A site made of exposed β-strands, loops and the side of a helix poses a mixed chemical problem: a binder must cover nonpolar surface while providing partners for the charged groups and backbone atoms from which it displaces water. The site examined here belongs to a type II toxin-antitoxin system HicB family antitoxin from Paludibaculum, and the binder was a helical, 90-residue minibinder.

Target sequence: MADQYIAVVEQGERNLSAYFPDLPGCVATGSDLEELKANLAVALRRHLEAMRAHGEEPPAPGTQFLTVETP

Starting binder sequence: MSEELRKKVEDIAEDHKELATIVMKRQPGKYKGSRESIAFSYRLQMRDFIEENVKDEEERKEAYKLAEELFEKYFEEAEKEAEEWEKKNR

Backbone model:
């Protein structure tokens, strides 16, 4: 099982927001990608710890990225 | 508290309202379960900001009080917006 989850990043008015498609409710913000990535790591750790503390197994990552160039 | 401090507290609160709105639109049906995660992000950022930038104890109390009031107000506003968005988009 991979131990990486995909985060989708959206640009907001003043900062960035992100969520994990495979972990509903696990979210973070950041003023740039570096800060966002750090905050996502913290949010992810806490989310997974909370799931396990309640006897839930974290779901397997099921999201992939593809990029397609426009001709 | 100063006008500058109030504005920065409001900006952080608005940023988290925006986060809530995004989550509610992208993960419909899951946004109420996300309240705790959003609140944690908000509290962490707000605490870091207030502790680093506000030294006066009375101003800190005022900033934290405003921050809490804004979170409650803005999260409720985001919920209403999400409900209306869902009605329009079925």
């Amino acid at each position: 099982m991979a131990d990486q989850y995909i985060a989708v990043v959206e640009q907001g008015e003043r900062n960035l927001s992100a969520y994990f498609p495979d972990l509903p409710g696990c979210v973070a913000t950041g003023s740039d990608l570096e800060e966002l990535k750090a905050n996502l790591a913290v949010a992810l750790r806490r989310h997974l710890e909370a799931m396990r503390a309640h006897g839930e197994e974290p779901p397997a990552p099921g999201t992939q990225f593809l990029t397609v160039e426009t001709p | 508290m100063s006008e500058e401090l109030r504005k920065k507290v409001e900006d952080i609160a608005e940023d988290h309202k925006e986060l809530a709105t995004i989550v509610m639109k992208r993960q419909p049906g899951k946004y109420k379960g996300s309240r705790e995660s959003i609140a944690f992000s908000y509290r962490l950022q707000m605490r870091d900001f207030i502790e680093e930038n506000v030294k006066d104890e009375e101003e800190r109390k005022e900033a934290y009080k405003l921050a809490e009031e804004l979170f409650e107000k803005y999260f409720e506003e985001a919920e209403k917006e999400a409900e209306e968005w869902e009605k329009k988009n079925r």

All structures and effects on binding were computed rather than measured, and are best read as plausible estimates. Each mutant was made from the baseline, meaning the best design up to that point. Residues belong to the binder unless assigned to the target.

## Mutant 1: positions 22, 26 and 37

Grafting Ile22Tyr, Arg26Asn and Ser37Thr onto the starting design greatly loosened its predicted grip. In helix 1, Ile22 had rested against target Glu10, while Arg26 formed a salt bridge with that glutamate and lay against target Tyr19. Ser37, in helix 2, had hydrogen-bonded to the backbone of target Gly25 and Val27. The mutant could not be placed reliably. A short, neutral asparagine cannot replace the salt bridge, but the added bulk at the other positions may also have mattered.

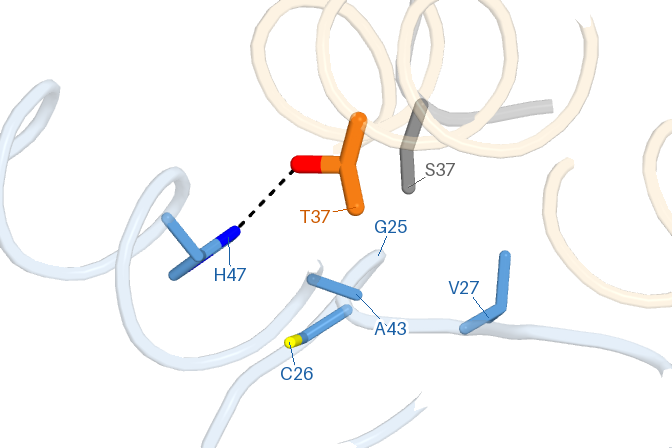
Ser37Thr, with the old side chain in gray, the new one in orange, and target Gly25, Cys26, Val27, Ala43 and His47 in blue. Each close-up shows one of several predicted models, with close polar atoms joined by dashes; some don't hold up in repeat predictions, and the text doesn't count them.

## Mutant 2: positions 11, 19 and 80

The combination of Asp11Asn, Leu19Ala and Lys80Glu counted as a loss for predicted binding. Leu19 had extended from helix 1 across target Ser17, Val27, Ala28 and Thr29, which alanine only grazed. Asn11 likewise gave up most of the contact that Asp11 had made with target Arg14, and position 80, in helix 3, made no lasting contact in either form. Poorer coverage of the target strands was a likely contributor.

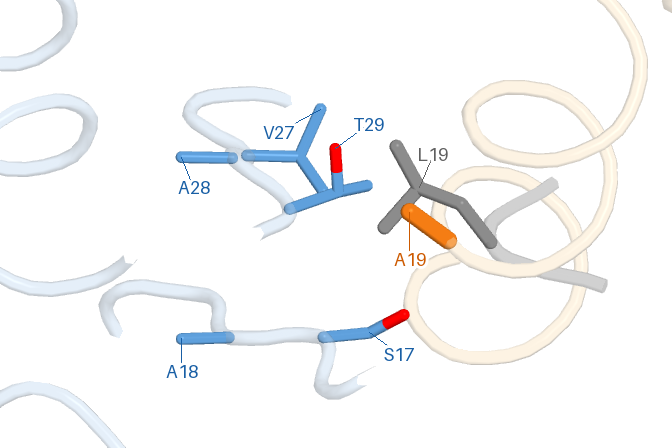
Leu19Ala beside target Ser17, Ala18, Val27, Ala28 and Thr29.

## Mutant 3: positions 18, 19 and 34

With Glu18Asp, Leu19Lys and Ser34Thr, computed affinity fell far below the baseline. Glu18, in helix 1, had lain against target Gly12 and hydrogen-bonded to the backbone of target Glu13, and Ser34, in helix 2, had touched target Gly25. No dependable complex emerged. Lysine would bring a charge onto the partly nonpolar patch covered by Leu19, and aspartate might fall short of the target loop, but these effects were not separated.

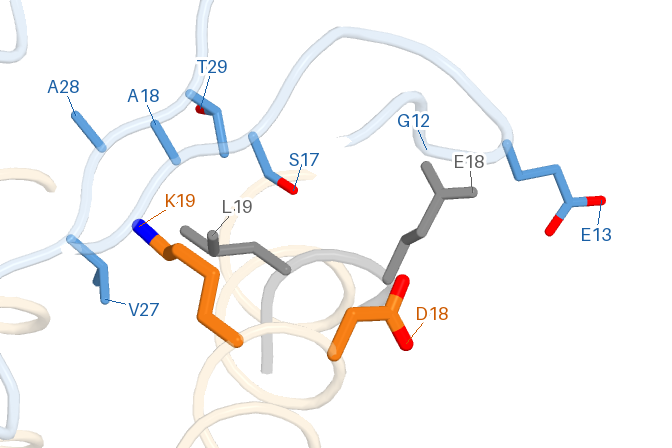
Leu19Lys and Glu18Asp with target Gly12, Glu13, Ser17, Val27 and Thr29.

## Mutant 4: positions 14, 19 and 34

In the model, Glu14Gln, Leu19Ala and Ser34Glu made the binder less sticky toward the target. Gln14, in helix 1, replaced a salt bridge to target Arg14 with a hydrogen bond and packing, and Glu34 still met target Gly25. Ala19 only brushed target Ser17 and Thr29. The truncation shared with mutant 2 again suggested a need for the larger leucine, although alanine was never tested alone.

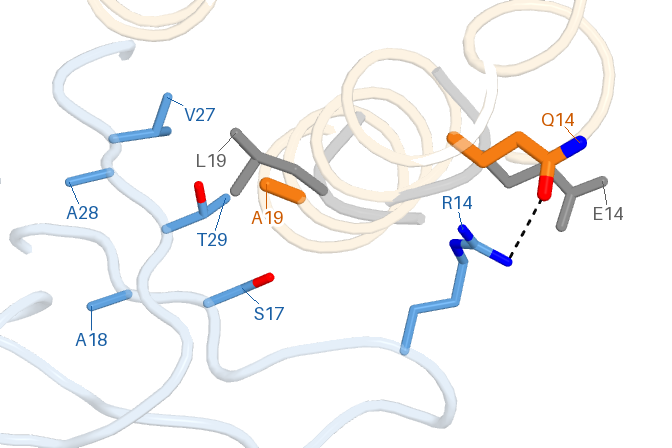
Leu19Ala and Glu14Gln with target Arg14, Ser17, Val27, Ala28 and Thr29.

## Mutant 5: position 23

The Val23Ile mutant behaved as a weaker binder in the prediction. This helix 1 residue kept its contact with target Val27 and, with one more carbon, also reached target Tyr19. Some other contacts were gained, but Asp11 no longer packed against target Arg14, and Gln27 lost both its hydrogen bond to the backbone of target Phe20 and its contact with target Pro24. The extra bulk may have shifted the seating of the helix and the following loop.

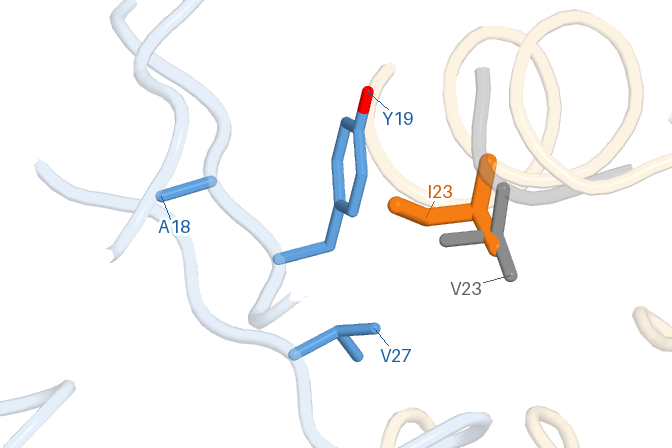
Val23Ile next to target Ala18, Tyr19 and Val27.

## Mutant 6: position 18

Introducing Glu18Ala loosened the modelled hold on the target. Alanine has no carboxylate to accept the hydrogen bond from the backbone of target Glu13, and little length to lay against target Gly12. The mutant's binding position was uncertain, but this single mutation suggested that Glu18 helped anchor the binder to that loop. The starting design remained the baseline.

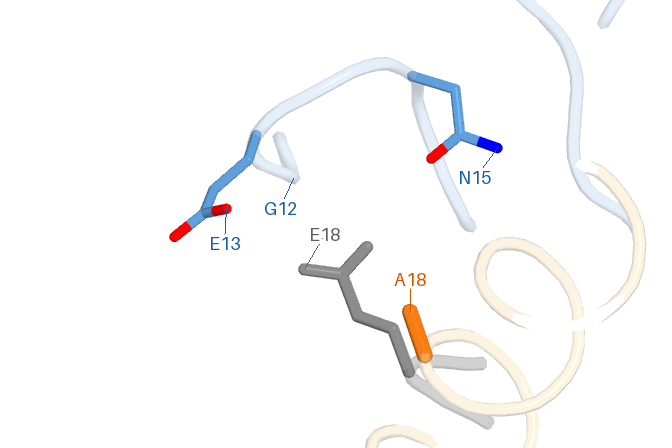
Glu18Ala near target Gly12, Glu13 and Asn15.

## Mutant 7: positions 14, 15 and 46

Together, Glu14Leu, Asp15Asn and Met46Glu were a win for predicted binding. Glu14 and Asp15, both in helix 1, had each formed a salt bridge with target Arg14. Leu14 now packed against that arginine, while binder Asn15 hydrogen-bonded to it and stayed in contact with target Asn15. Glu18 gained packing and a backbone hydrogen bond at target Arg14, whereas position 46, in helix 2, had no persistent partner before or after.

Exposed salt bridges often yield little net energy, so packing and neutral hydrogen bonding may have served the arginine better than a cluster of acids. No single mutation could be credited, and all three were carried forward.

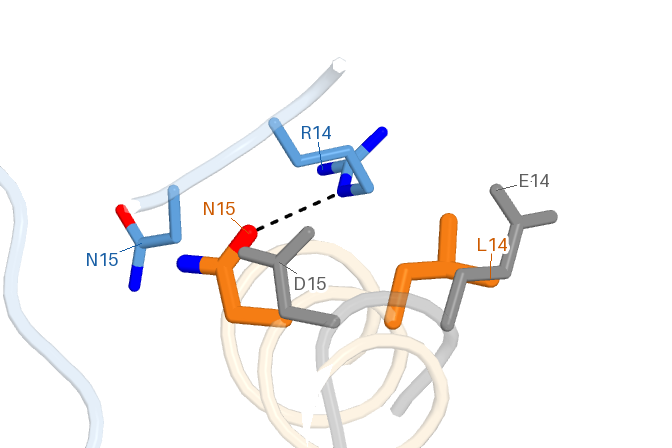
Asp15Asn and Glu14Leu with target Arg14 and Asn15.

## Mutant 8: positions 14, 15 and 27

With Leu14Glu, Asn15Asp and Gln27Met, predicted affinity decreased relative to the new baseline. The two reversions restored the salt bridges to target Arg14. In the loop after helix 1, Gln27 had touched target Tyr19, and methionine extended this contact to target Pro21 and Pro24. Any benefit from that packing may have been outweighed by the return of the acids.

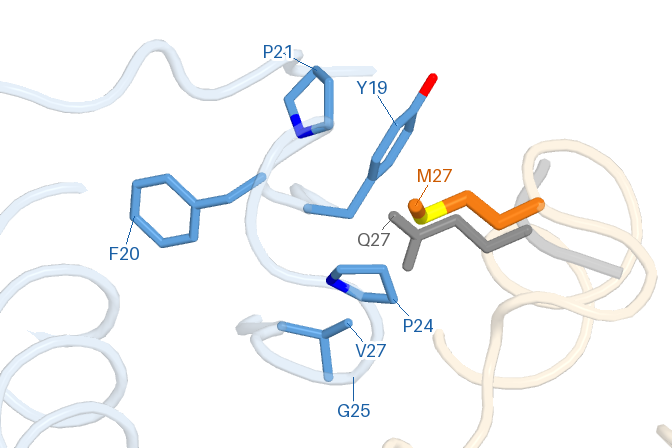
Gln27Met among target Tyr19, Phe20, Pro21 and Pro24.

## Mutant 9: positions 22, 27 and 45

Ile22Val, Gln27Val and Gln45Arg were predicted to make the binder adhere far less well. In the baseline, Ile22 contacted target Glu10 and Ser17, Gln27 met target Tyr19, and Gln45, in helix 2, lightly touched target Thr29 and Asn39. The valines would have less reach and the arginine would add bulk and charge, but without a trustworthy model of the complex the cause remained open.

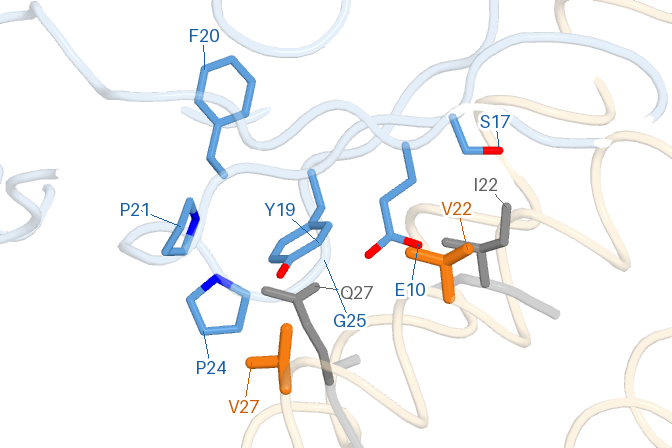
Gln27Val and Ile22Val with target Glu10, Ser17, Tyr19 and Pro24.

## Mutant 10: positions 19, 23 and 38

The mutant carrying Leu19Ile, Val23Phe and Ile38Phe was modelled as a severely compromised binder. All three original residues converged on target Val27, with Ile38 only just reaching it from helix 2. No well-defined binding mode was found. Two aromatic rings and a β-branched replacement for leucine plausibly overcrowded this region.

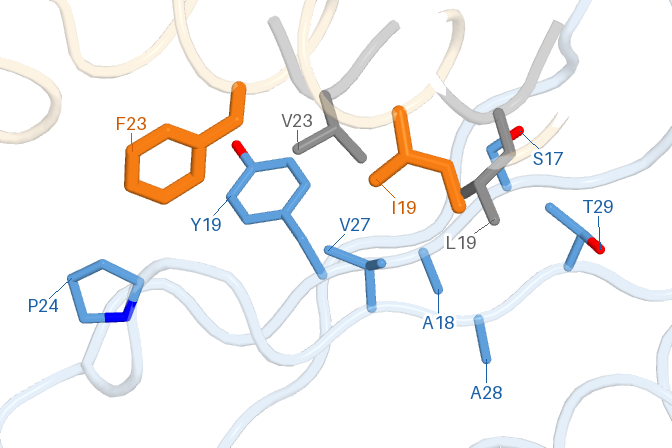
Leu19Ile and Val23Phe with target Ser17, Tyr19, Pro24, Val27 and Thr29.

## Mutant 11: positions 18, 22 and 36

Adding Glu18Asn, Ile22His and Glu36Gln to the baseline sharply weakened its expected grip. By this stage Glu18 hydrogen-bonded to the backbone of target Glu13, Arg14 and Asn15, a network that a shorter, neutral amide would be unlikely to sustain. Histidine put a polar ring where Ile22 had met target Glu10 and Ser17, while Glu36, in helix 2, had merely skimmed target Arg46. The new contacts could not be assigned with confidence.

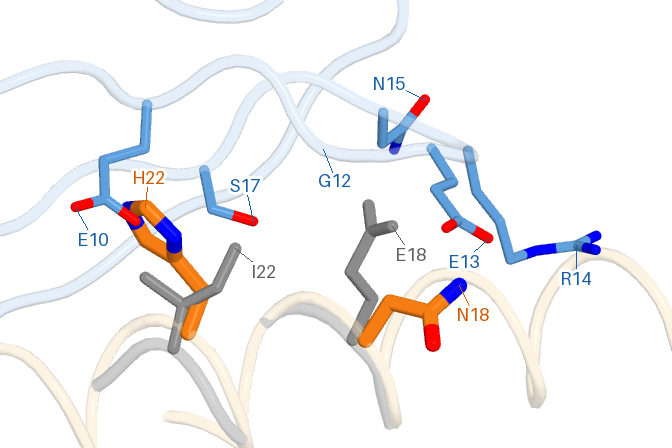
Glu18Asn and Ile22His laid onto the earlier design's pose, with target Glu10, Gly12, Glu13, Arg14, Asn15 and Ser17.

## Mutant 12: positions 22, 30 and 33

Ile22Leu, Lys30Ala and Gly33Pro amounted to a heavy loss for computed binding. Early in helix 2, Lys30 had leaned on target Pro24 and Gly33 had made glancing contact with target Gly25. The mutant had no convincing placement. Proline lacks the amide hydrogen used in helical hydrogen bonding and may have distorted the helix, although the missing lysine or altered branching beside target Glu10 could also have contributed.

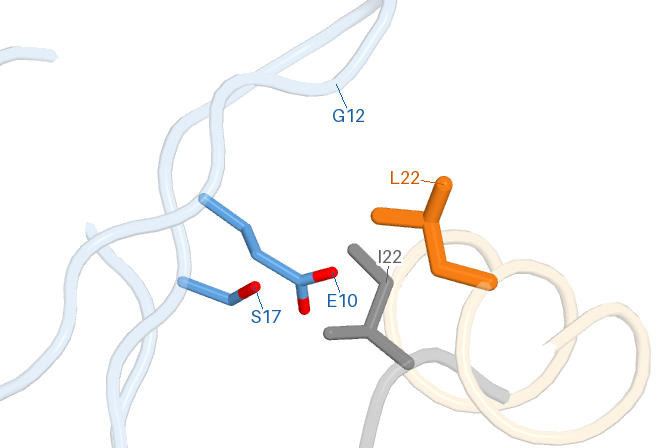
Ile22Leu beside target Glu10, Gly12 and Ser17.

## Mutant 13: positions 11, 14 and 15

With Asp11Asn, Leu14Glu and Asn15Asp, modelled affinity dropped steeply from the baseline. Positions 14 and 15 regained their salt bridges to target Arg14, while position 11 exchanged its own for a backbone hydrogen bond and packing. Glu18 lost its packing and backbone hydrogen bond at target Arg14, and His16 lost contact with target Thr29. How residues were arranged around the arginine thus seemed to matter more than adding charge pairs.

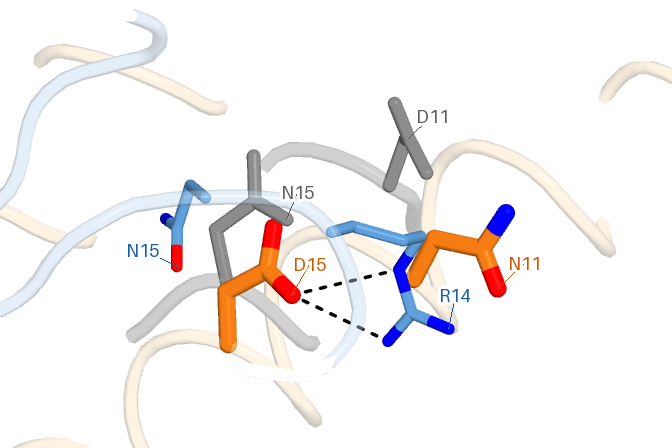
Asn15Asp and Asp11Asn with target Arg14 and Asn15.

## Mutant 14: position 19

Leu19His alone left the binder far less sticky in the prediction. Leucine had covered target Ser17, Val27, Ala28 and Thr29, whereas the histidine mutant could not be positioned reliably. A flat, polar imidazole probably suited this patch poorly in both shape and hydrogen-bonding needs. This was the most direct evidence for the importance of Leu19.

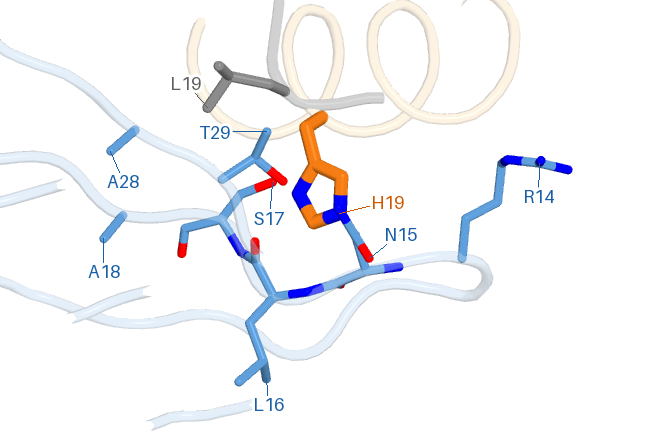
Leu19His laid onto the earlier design's pose, with target Asn15, Ser17, Ala28 and Thr29.

## Mutant 15: position 34

The Ser34Leu mutant behaved as an improved binder in the model. Serine had touched target Gly25, whereas leucine reached from helix 2 to target Val27. With no other contact changes apparent, burial of one aliphatic side chain against another was the simplest explanation. Leu34 was carried forward into the baseline.

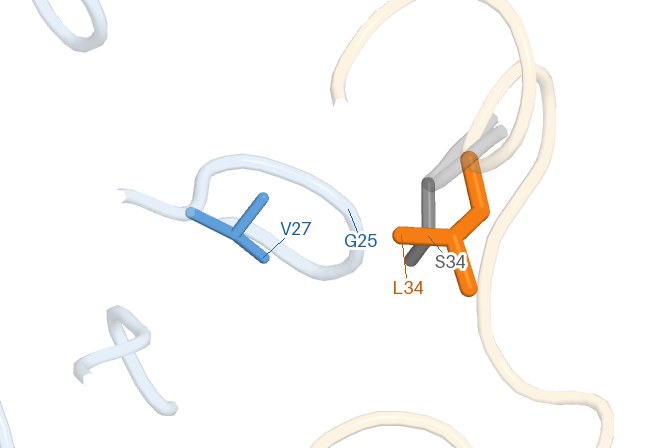
Ser34Leu with target Gly25 and Val27.

## Mutant 16: positions 18, 19 and 27

Placing Glu18Tyr, Leu19Phe and Gln27Phe on this baseline greatly loosened its computed hold. The mutations removed the carboxylate that bound the backbone of target Glu13 to Asn15, the leucine over the target strands, and a glutamine that touched target Tyr19 and hydrogen-bonded to the backbone of target Phe20. No credible complex was obtained, perhaps because three rigid rings could reproduce neither the fit nor the polar contacts.

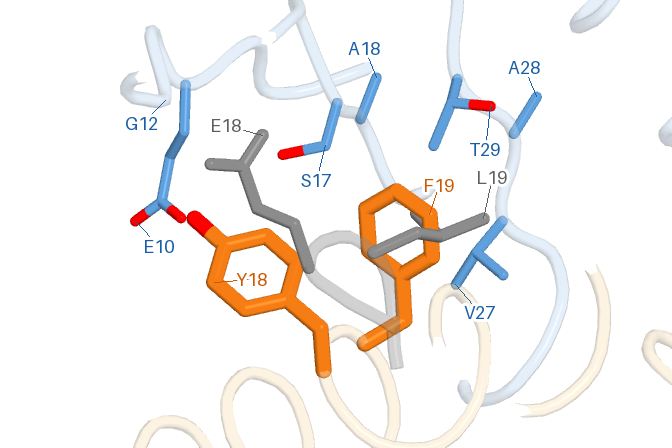
Leu19Phe and Glu18Tyr with target Glu10, Gly12, Ser17, Val27 and Thr29.

## Mutant 17: positions 11, 15 and 16

Asp11Asn, Asn15Asp and His16Trp were a major setback for predicted binding. At target Arg14, position 11 went from a salt bridge to a hydrogen bond, and position 15 did the reverse. Trp16, also in helix 1, kept the histidine's contact with target Thr29 and added target Val27. These contacts did not explain the decline, although the same Asn11 and Asp15 pair had also fared very poorly in mutant 13.

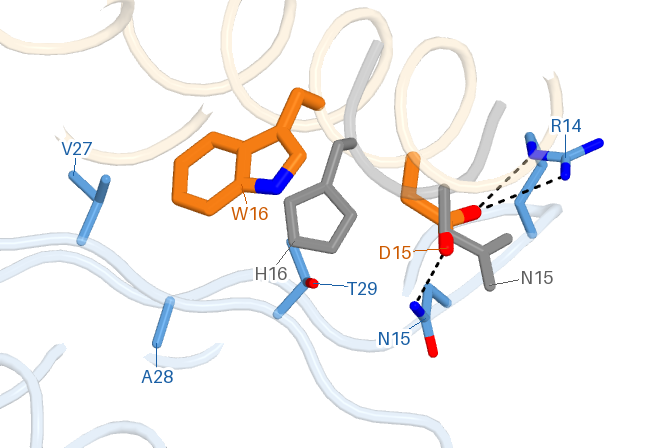
Asn15Asp and His16Trp with target Arg14, Asn15, Val27, Ala28 and Thr29.

## Mutant 18: positions 20, 27 and 42

With Ala20Leu, Gln27Leu and Tyr42Ile, predicted affinity rose above the baseline. Leu27 gave up the hydrogen bond to the backbone of target Phe20 but lay against both target Tyr19 and Pro24, whose rings suit a nonpolar partner. Position 20, in helix 1, remained without a stable contact, and Ile42, in helix 2, newly grazed target Val27. Leu34 and Ser37 gained packing against target Pro24 and Gly25, respectively, while helix 1 shed some strand contacts.

Better coverage around target Pro24 may have explained the gain, but changes in the binder's own packing could not be excluded. All three mutations were carried forward.

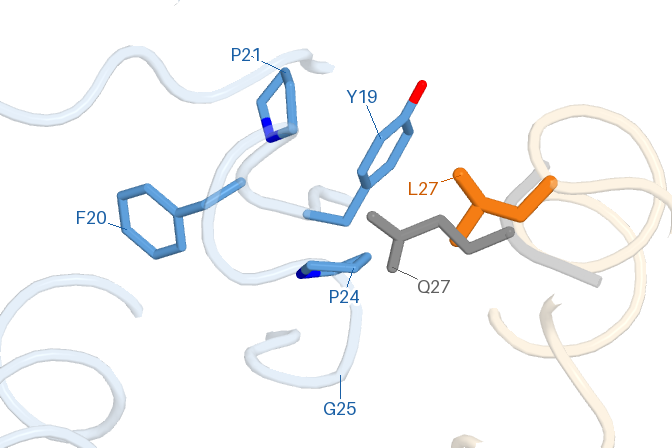
Gln27Leu among target Tyr19, Phe20, Pro21, Pro24 and Gly25.

## Mutant 19: positions 22, 26 and 40

In the model, Ile22Asn, Arg26Val and Phe40Ser made the binder cling much more weakly. Asn22 still touched target Glu10 and added a hydrogen bond to target Ser17. Val26 retained contact with target Tyr19 but could not form the salt bridge to target Glu10. In helix 2, Phe40 had covered target Arg46, His47 and Ala50, none of which serine held. Losing the charge pair and the aromatic packing probably outweighed the new hydrogen bonding, and the baseline was retained.

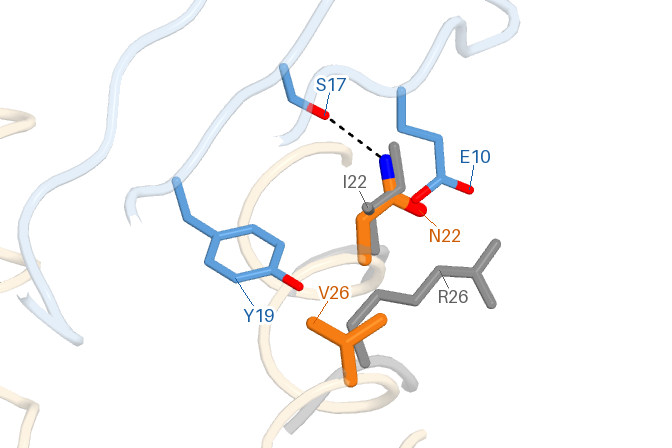
Ile22Asn and Arg26Val with target Glu10, Ser17 and Tyr19.

## Final design and target preferences

Mutant 18 was the best design overall and was predicted to bind far better than the start, with a confidently modelled interface. It carried Glu14Leu, Asp15Asn, Ala20Leu, Gln27Leu, Ser34Leu, Tyr42Ile and Met46Glu.

Final binder sequence: MSEELRKKVEDIALNHKELLTIVMKRLPGKYKGLRESIAFSIRLQERDFIEENVKDEEERKEAYKLAEELFEKYFEEAEKEAEEWEKKNR

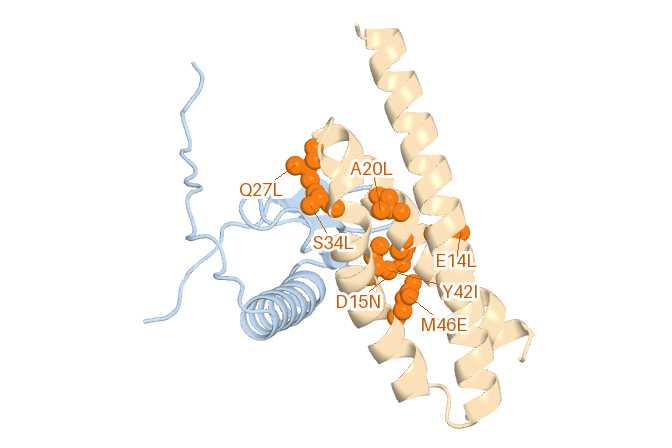
The final complex, with the target in pale blue, the binder in pale orange and the side chains that differ from the start as orange spheres.

The predictions favored aliphatic side chains over the target strands, flanked by well-placed polar groups. Single mutations supported Leu19 across target Ser17, Val27 and Thr29, a long carboxylate at position 18 for the backbone of target Glu13 to Asn15, valine over isoleucine at 23, and leucine over serine at 34. Combined mutations, which gave less certain evidence, favored Asp11, Leu14 and Asn15 around target Arg14, Ile22 and Arg26 at target Glu10, Leu27 against target Tyr19 and Pro24, and Phe40 on the target helix.

Helix 2 completed the modelled interface through residues that were not tested individually. The small hydroxyl side chains of Ser37 and Ser41 bonded to the backbone of target Gly25 and Val27, respectively, Gln45 bonded to target Thr29, and Ile38 and Leu44 added nonpolar packing.

The predictions disfavored shortening Glu18, replacing Leu19, and adding bulk at position 23. They also disfavored combinations that replaced Ile22 or Arg26, returned aspartate to position 15, or introduced several aromatic rings. An added salt bridge or contact was not in itself a reliable sign of better predicted binding.